Antibody variants against a Salasmaviridae double-strand binding protein

The surface this antibody Fv covers on the Salasmaviridae double-strand binding protein centres on a helix rich in charged side chains, with neighbouring loops and part of a strand. All structures and binding effects here are computed rather than measured, and may be mistaken.

Target: MAKKITRTITQSHIVVGELQDNQIIEIGSIVEDVKVDEVKALKIIRKAFPERNVLVLEVKIEEGLYEISQDDFVKYGKKVEAPVEEAKESSEEVVA

Starting Fv: VH: QVQLVQSGAEVKKPGASVKVSCKASGYTFTDQAIHWVRQAPGQGLEWMGWIIPKGGSTNYAQKVQGRVTMTADTSTSTAYMDLRSLRSDDTAVYYCARDYDDGDNEVWGQGTTVTVSS VL: DIVMTQTPLSLSVTPGQPASISCKSSQSVDDGDGISDLYWYLQKPGQPPQLLIYEASNRASGVPDRFSGSGSGTDFTLKISRVEAEDVGIYYCMQDLESPNTFGQGTKVEIK

The two are predicted to dock like this:
Amino acid sequence: MAKKITRTITQSHIVVGELQDNQIIEIGSIVEDVKVDEVKALKIIRKAFPERNVLVLEVKIEEGLYEISQDDFVKYGKKVEAPVEEAKESSEEVVA
Amino acid sequence: QVQLVQSGAEVKKPGASVKVSCKASGYTFTDQAIHWVRQAPGQGLEWMGWIIPKGGSTNYAQKVQGRVTMTADTSTSTAYMDLRSLRSDDTAVYYCARDYDDGDNEVWGQGTTVTVSS
Amino acid sequence: DIVMTQTPLSLSVTPGQPASISCKSSQSVDDGDGISDLYWYLQKPGQPPQLLIYEASNRASGVPDRFSGSGSGTDFTLKISRVEAEDVGIYYCMQDLESPNTFGQGTKVEIK
């Protein structure tokens, strides 16, 4: 394969604690496919655990650079109708 | 029903510190972030930072980083903003605000005027 | 920091007429899910700010339906379909995508 397409994918890993009897117990984690800060993370976990005394222990932002061959990108991708904005994120262009 | 009531006006000299209080009532104090926003005379709004009272996490605007400390006392449902090394351009009305959340409106305190003059 | 630029900086409106305020950001305020972290506030004379619109287009509870927000990316609009006397004050847009949260410089709305 002579050509590859690369893209940075960002995920936020929200580590969830629960406060019981003045003890903090880690109860799990939630992964969001966008960057979130602790305020947004708090809103997410309160909605996910509506009747529990939860708090954000940590938000880990992970960025990964992913690549795919141009052939596979065309094979699995959808061709958009309008030519505008196809190169909107030019930093994500093919790297050979 | 939900209220944030702030401490009274302050007059300070350059180099002093000020600590503004923000007492919450009508909701569970620990469940939502408290933001601090200031407004210089005749000027717009400037965000200073937030505190999450549950756990005590904070985030400060870079402009005030190193001079500000935000704290919360859950036993009295009160948030505090302590601004040190005051300068004349810190003259402003300081607001606390409870963050917006699903089903809960954003609520603002009445404001605290801090005047820094020699 | 994301710079928020409002236009116009002031308006004088005949009661019952529409008003429109533009807010432009120096970079996109849409998150990775396409939700705009764009908020509109009204500060009435002598009062703290109050939230009108969250996430570009949703009215906060208790806000009359004559207020509407629209836009995405870098271009946003607040519309008041029929301005009333109680709508007088300074309107601010604010972004909450990136720290620090930043406000536009404000648009003063007054009755002619």
């Amino acid at each position: 394969m002579a050509k590859k397409i690369t893209r940075t994918i960002t995920q936020s890993h929200i580590v969830v604690g629960e406060l019981q009897d003045n003890q903090i117990i880690e109860i799990g984690s939630i992964v969001e496919d966008v960057k979130v800060d602790e305020v947004k993370a708090l809103k997410i976990i309160r909605k996910a655990f509506p009747e529990r005394n939860v708090l954000v222990l940590e938000v880990k932002i992970e960025e990964g650079l992913y690549e795919i061959s141009q052939d596979d990108f065309v094979k699995y991708g959808k061709k958009v109708e309008a030519p505008v904005e196809e190169a909107k994120e030019s930093s994500e262009e093919v790297v050979a | 029903q939900v209220q944030l009531v702030q401490s009274g006006a302050e007059v300070k000299k350059p180099g002093a510190s000020v600590k503004v209080s923000c007492k919450a009532s009508g909701y569970t104090f620990t469940d939502q972030a408290i933001h601090w926003v200031r407004q210089a005379p005749g000027q717009g709004l400037e965000w200073m930072g937030w505190i999450i009272p549950k756990g005590g996490s904070t985030n400060y605007a870079q402009k005030v980083q190193g001079r500000v400390t935000m704290t919360a006392d859950t036993s009295t449902s009160t948030a505090y903003m302590d601004l040190r090394s005051l300068r004349s351009d810190d003259t402003a009305v300081y607001y606390c605000a409870r963050d917006y959340d699903d089903g809960d409106n954003e609520v603002w305190g009445q404001g605290t005027t801090v005047t820094v003059s020699s | 920091d994301i710079v928020m630029t409002q236009t116009p900086l002031s308006l004088s409106v005949t009661p019952g007429q529409p008003a429109s305020i533009s807010c432009k950001s120096s970079q996109s305020v849409d998150d990775g899910d396409g939700i705009s972290d764009l908020y509109w506030y009204l500060q009435k004379p002598g009062q703290p700010p109050q939230l009108l619109i969250y996430e570009a287009s949703n009215r906060a509870s208790g806000v009359p339906d004559r207020f509407s927000g629209s836009g995405s990316g870098t271009d946003f609009t607040l519309k008041i379909s029929r301005v009333e006397a109680e709508d007088v004050g300074i309107y601010y847009c604010m972004q909450d995508l990136e720290s620090p949260n930043t406000f536009g410089q404000g648009t003063k709305v007054e009755i002619k």

H: and L: mark the binder's heavy and light chains, each numbered sequentially, and unprefixed residues are the target's. Each mutant is made from and compared with the current lead, initially the starting Fv.

Does H:Gly55→Trp disrupt the binder's association with the target? Yes, it is predicted to. The CDR-H2 glycine has no steady target contact, and the mutant cannot be placed reliably. The loop may need glycine's small size or flexibility.

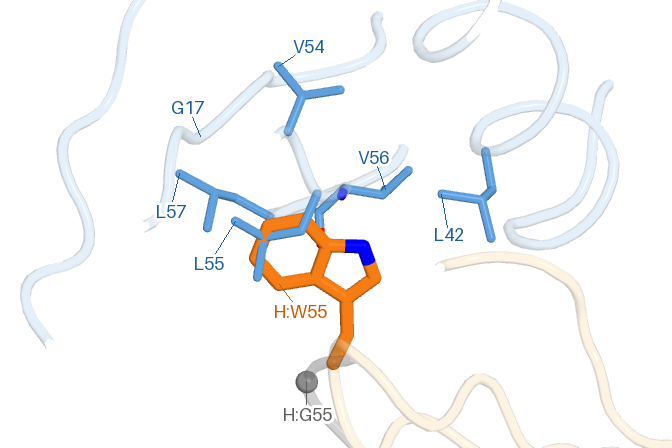
H:Gly55→Trp overlaid on the earlier pose near Leu42 and Val54 to Leu57, with the old residue gray, the new orange and the target's blue. Dashes in these pictures mark polar contacts in a single prediction; the discussion ignores those that don't recur across predictions.

Would an H:Ile52→Glu mutant lose grip on the target? Yes, its modelled grip loosens. The CDR-H2 isoleucine rests against Glu38 and Val39. The mutant's pose is uncertain, but an acid would plausibly repel the first and suit the second poorly.

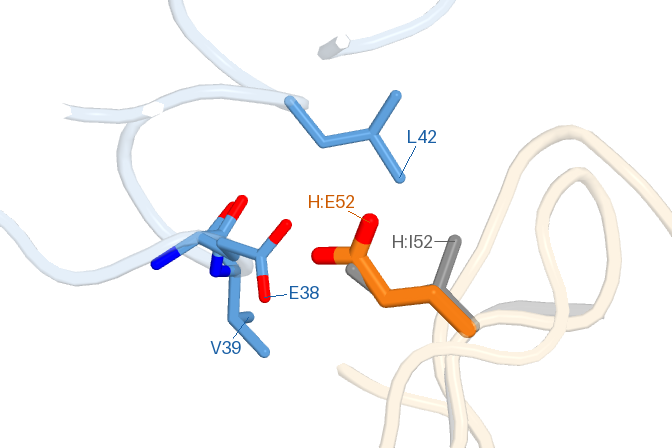
H:Ile52→Glu overlaid on the earlier pose, with Glu38, Val39 and Leu42.

Does H:Asp99→Glu improve binding? No, predicted binding worsens. The CDR-H3 aspartate forms a salt bridge with Lys43, while the mutant yields no dependable pose. Since the charge is kept, the extra length is the likely problem.

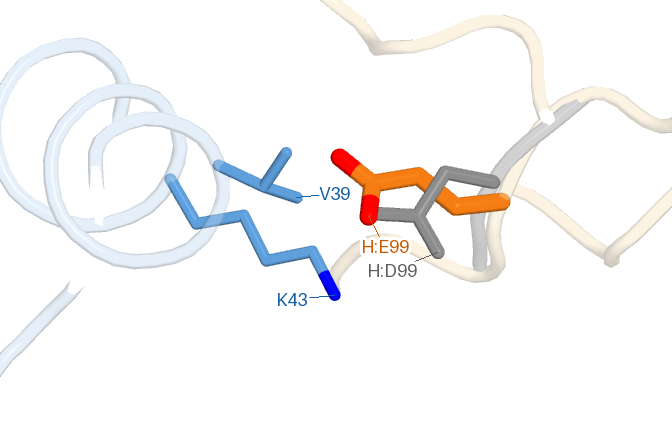
H:Asp99→Glu overlaid on the earlier pose, with Val39 and Lys43.

Does H:Asp101→Glu disrupt association? Yes, computed association weakens. This CDR-H3 aspartate pairs with Arg46. The glutamate's contacts cannot be assigned with confidence, but this bridge too may depend on reach as well as charge.

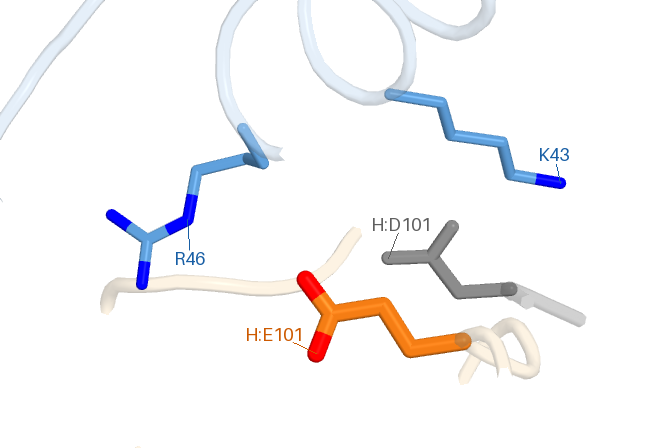
H:Asp101→Glu with Lys43 and Arg46.

Would H:Ile52→His loosen the binder's grip? Yes, a looser grip is expected. No trustworthy pose emerges, though a flat, polar ring probably substitutes poorly for isoleucine's hydrophobic fit against Glu38 and Val39. The starting Fv remains the current lead.

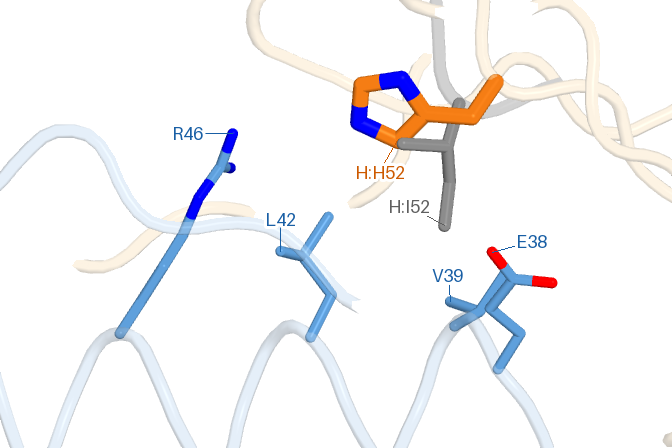
H:Ile52→His with Glu38, Val39, Leu42 and Arg46.

Does H:Gln32→Phe improve binding? Yes, predicted binding improves greatly. The CDR-H1 glutamine only grazes Leu42 and Arg46, whereas phenylalanine lies against Arg46. H:Asp31 also gains packing with Arg46, and H:Asp101 with Lys43. Aromatic rings suit arginine's flat guanidinium group, so this one may steady the whole patch. The mutant becomes the current lead.

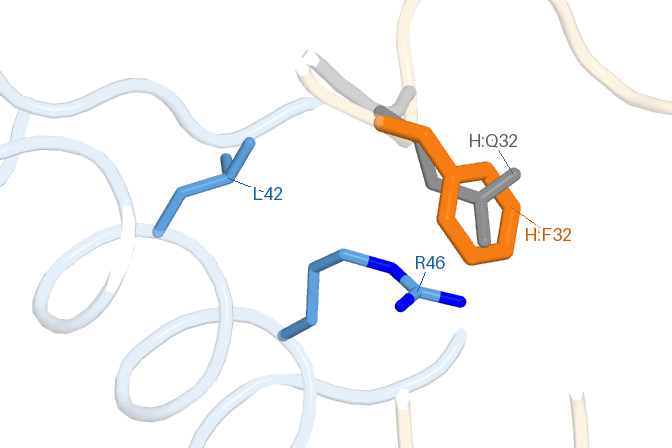
H:Gln32→Phe with Leu42 and Arg46.

Does L:Asn101→Tyr disrupt association? No, association is predicted to strengthen. The CDR-L3 asparagine has no consistent partner, but the longer tyrosine reaches Asp37 with a hydrogen bond. Nearby, L:Asp96 sheds its like-charge approach to Asp37 and forms a salt bridge with Lys40, while L:Glu98 gains one with Lys35. The swap is carried forward.

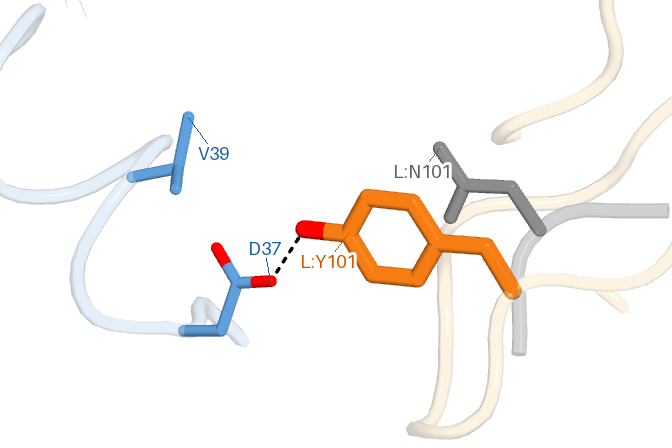
L:Asn101→Tyr with Asp37 and Val39.

Would an L:Asp33→Asn mutant lose grip? No, its computed grip stays about the same. Both side chains sit against Val34 from CDR-L1, a contact that apparently needs no charge. The current lead is unchanged.

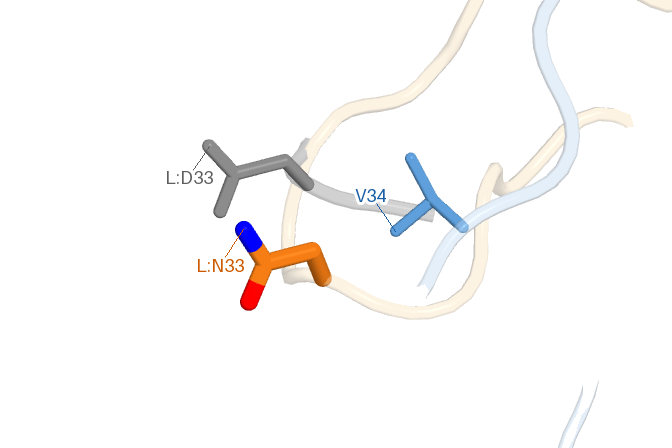
L:Asp33→Asn beside Val34.

Does L:Gly32→Lys improve binding? No, it makes modelled binding worse. The CDR-L1 glycine skims the target's Asp33 and Val34, and lysine adds only a faint touch on Thr10. The new charge finds no salt bridge, and the one between L:Glu98 and Lys35 disappears, which may contribute.

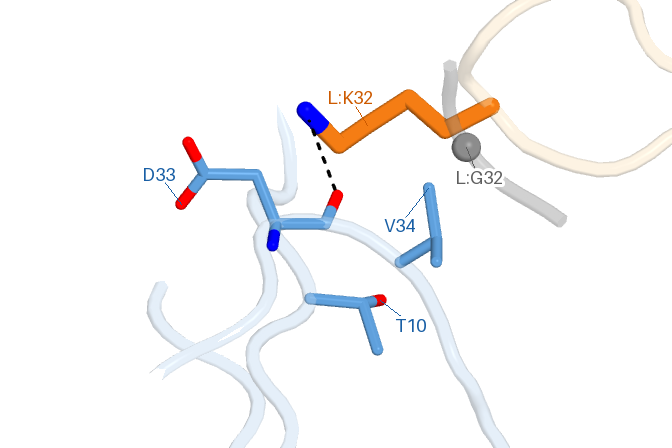
L:Gly32→Lys with the target's Thr10, Asp33 and Val34.

Does H:Lys54→His disrupt association? Yes, in the prediction it does. Histidine keeps this CDR-H2 position's hydrogen bond to Asn53 and its packing against Leu55, but loses the bond to the Val54 backbone. That bond probably needs lysine's long, flexible reach.

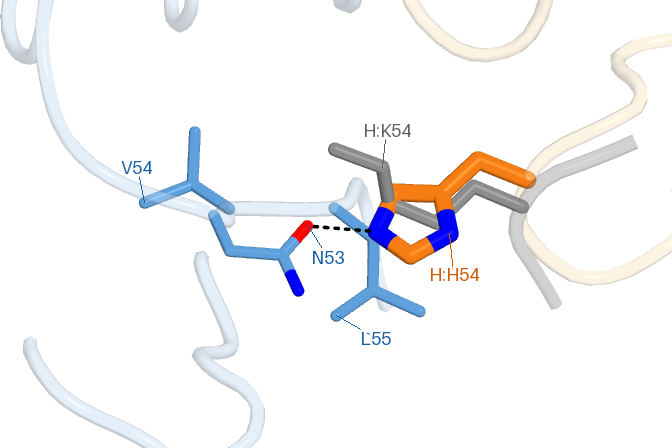
H:Lys54→His with Asn53, Val54 and Leu55.

Would H:Asp31→Pro loosen the grip? Yes, the predicted grip loosens sharply. The CDR-H1 aspartate both packs against Arg46 and pairs with its charge, while proline offers it only a backbone hydrogen bond. H:Ile52 gains contact with Leu42, but H:Asp101 loses its Lys43 packing and a Lys47 salt bridge, and H:Asp102 its Lys47 packing. Removing the charge and stiffening the backbone seem to unsettle CDR-H3 too.

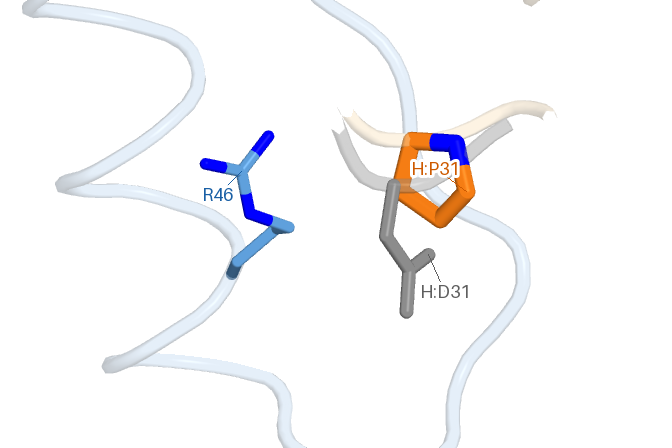
H:Asp31→Pro beside Arg46, with the earlier binder overlaid on the new pose.

Does H:His35→Met improve binding? No, it is computed to be roughly neutral. The CDR-H1 histidine merely brushes Val39 and methionine makes no lasting contact, so little seems at stake. The swap is not kept.

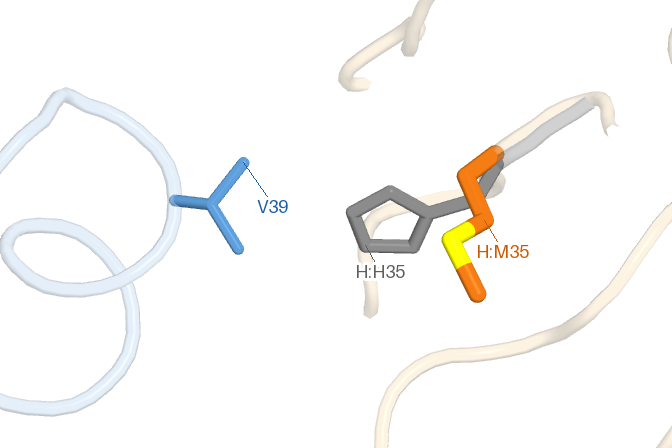
H:His35→Met near Val39.

Do L:Asp33→Asn and L:Asp37→Arg together disrupt association? No, they promote it in the model, and both enter the current lead. In CDR-L1, L:Asn33 still meets Val34, while L:Arg37 replaces a salt bridge to Lys40 with packing against it. The bridges from H:Asp101 to Lys47 and L:Glu98 to Lys35 also go, so the contacts do not explain the gain. The asparagine alone is neutral, which points to the arginine or to the combination.

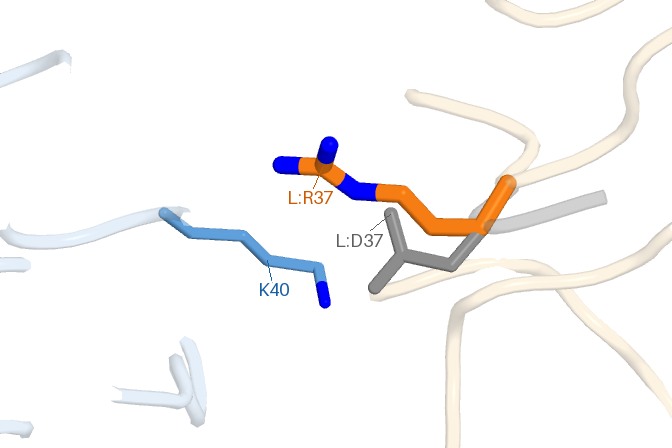
L:Asp37→Arg beside Lys40.

Would a mutant with H:Asp31→Tyr and H:Asp101→Asn lose grip? Yes, its grip is expected to loosen. Packing against Arg46 and Lys43 survives, but both salt bridges to Arg46 vanish, along with backbone-mediated hydrogen bonds to Arg46, Lys43 and Val54. Depriving Arg46 of its acids is a likely cause, though neither swap can be blamed alone.

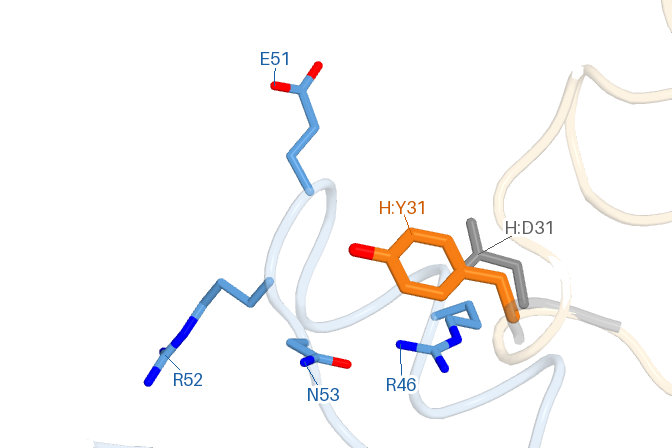
H:Asp31→Tyr with Arg46, Glu51, Arg52 and Asn53.

Do H:Ser57→His and L:Asp31→Met improve binding? No, the pair is predicted to be roughly neutral and is left behind. In CDR-H2, histidine trades serine's hydrogen bond to Glu38 for packing there and a bond to the Val56 backbone. In CDR-L1, methionine keeps the Val34 contact and adds Lys40, while H:Trp50 newly meets Asp37. Gains and losses may cancel.

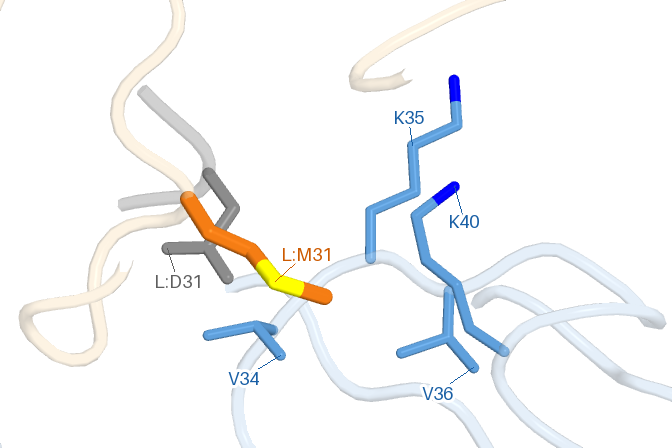
L:Asp31→Met with Val34, Lys35, Val36 and Lys40.

Does L:Tyr101→Asp disrupt association? Yes, modelled association suffers. The hydrogen bond to Asp37 goes with nothing in its place, and L:Asp31 loses its packing against Val34. Aspartate is probably too short, and may be repelled by the target's acid.

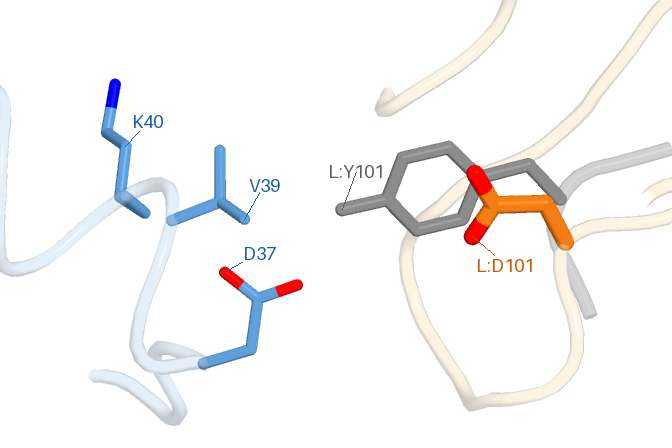
L:Tyr101→Asp with Asp37, Val39 and Lys40.

Would L:Gly32→Ala with L:Asn33→Leu loosen the grip? No, the predicted grip is much the same. Alanine meets Val34 more fully than glycine, and leucine keeps Val34 while adding the target's Asp33. Extra nonpolar contact here appears to earn little, and the current lead stands.

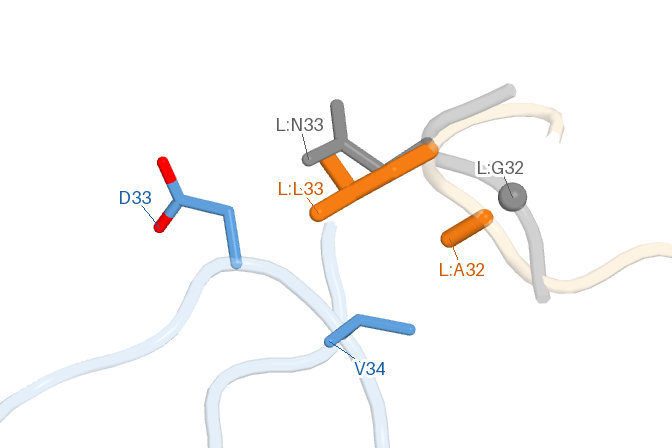
L:Gly32→Ala and L:Asn33→Leu with the target's Asp33 and Val34.

Does H:Tyr100→Phe improve binding? No, computed binding is about level. This CDR-H3 residue bonds to Lys43 through its backbone either way, so the hydroxyl seems dispensable. H:Asp99 gains packing with Val39 and H:Asp101 regains its Lys47 bridge, without evident benefit, and the swap is not retained.

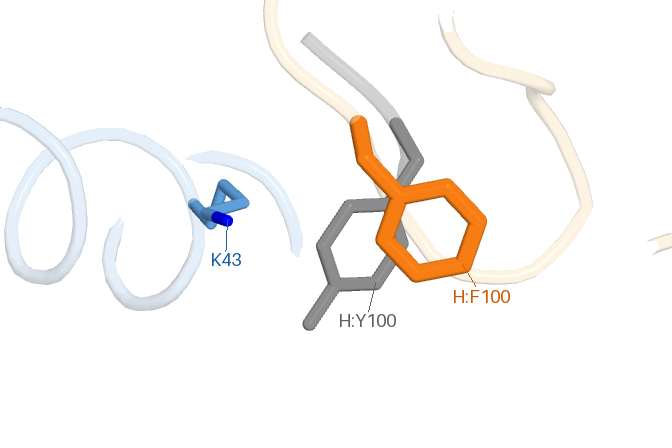
H:Tyr100→Phe beside Lys43.

The best design overall carries H:Gln32→Phe, L:Asp33→Asn, L:Asp37→Arg and L:Asn101→Tyr. It is predicted to bind far better than the starting Fv, with moderate confidence in its modelled interface.

Its sequence: VH: QVQLVQSGAEVKKPGASVKVSCKASGYTFTDFAIHWVRQAPGQGLEWMGWIIPKGGSTNYAQKVQGRVTMTADTSTSTAYMDLRSLRSDDTAVYYCARDYDDGDNEVWGQGTTVTVSS VL: DIVMTQTPLSLSVTPGQPASISCKSSQSVDDGNGISRLYWYLQKPGQPPQLLIYEASNRASGVPDRFSGSGSGTDFTLKISRVEAEDVGIYYCMQDLESPYTFGQGTKVEIK

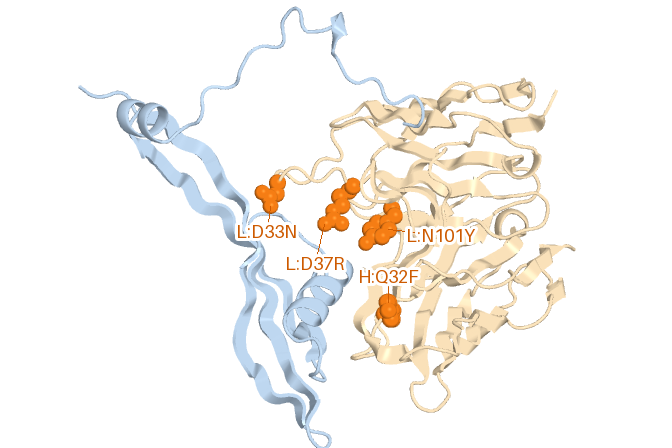
The final complex, with the target pale blue, the binder pale orange and the side chains that differ from the start as orange spheres.

The predictions favor a binder that meets the helix's basic residues with short acids: H:Asp31 and H:Asp101 at Arg46, H:Asp99 at Lys43 and H:Asp102 at Lys47. They also favor an aromatic ring against Arg46, as in H:Phe32, and hydrophobic packing over Glu38 and Val39 from H:Trp50 and H:Ile52. On either side, long hydrogen-bond donors fare best, with H:Lys54 reaching the Val54 backbone and L:Tyr101 reaching Asp37. Around Lys40 and Val34, L:Asp96 supplies a salt bridge, and L:Arg37 with L:Asn33 is preferred to two aspartates.

The same predictions argue against lengthening H:Asp99 or H:Asp101, stripping acids from around Arg46, putting polar residues in place of H:Ile52 or an acid opposite Asp37, and replacing H:Gly55 or L:Gly32 with large side chains. Simply adding contact around Val34 brings no clear predicted gain.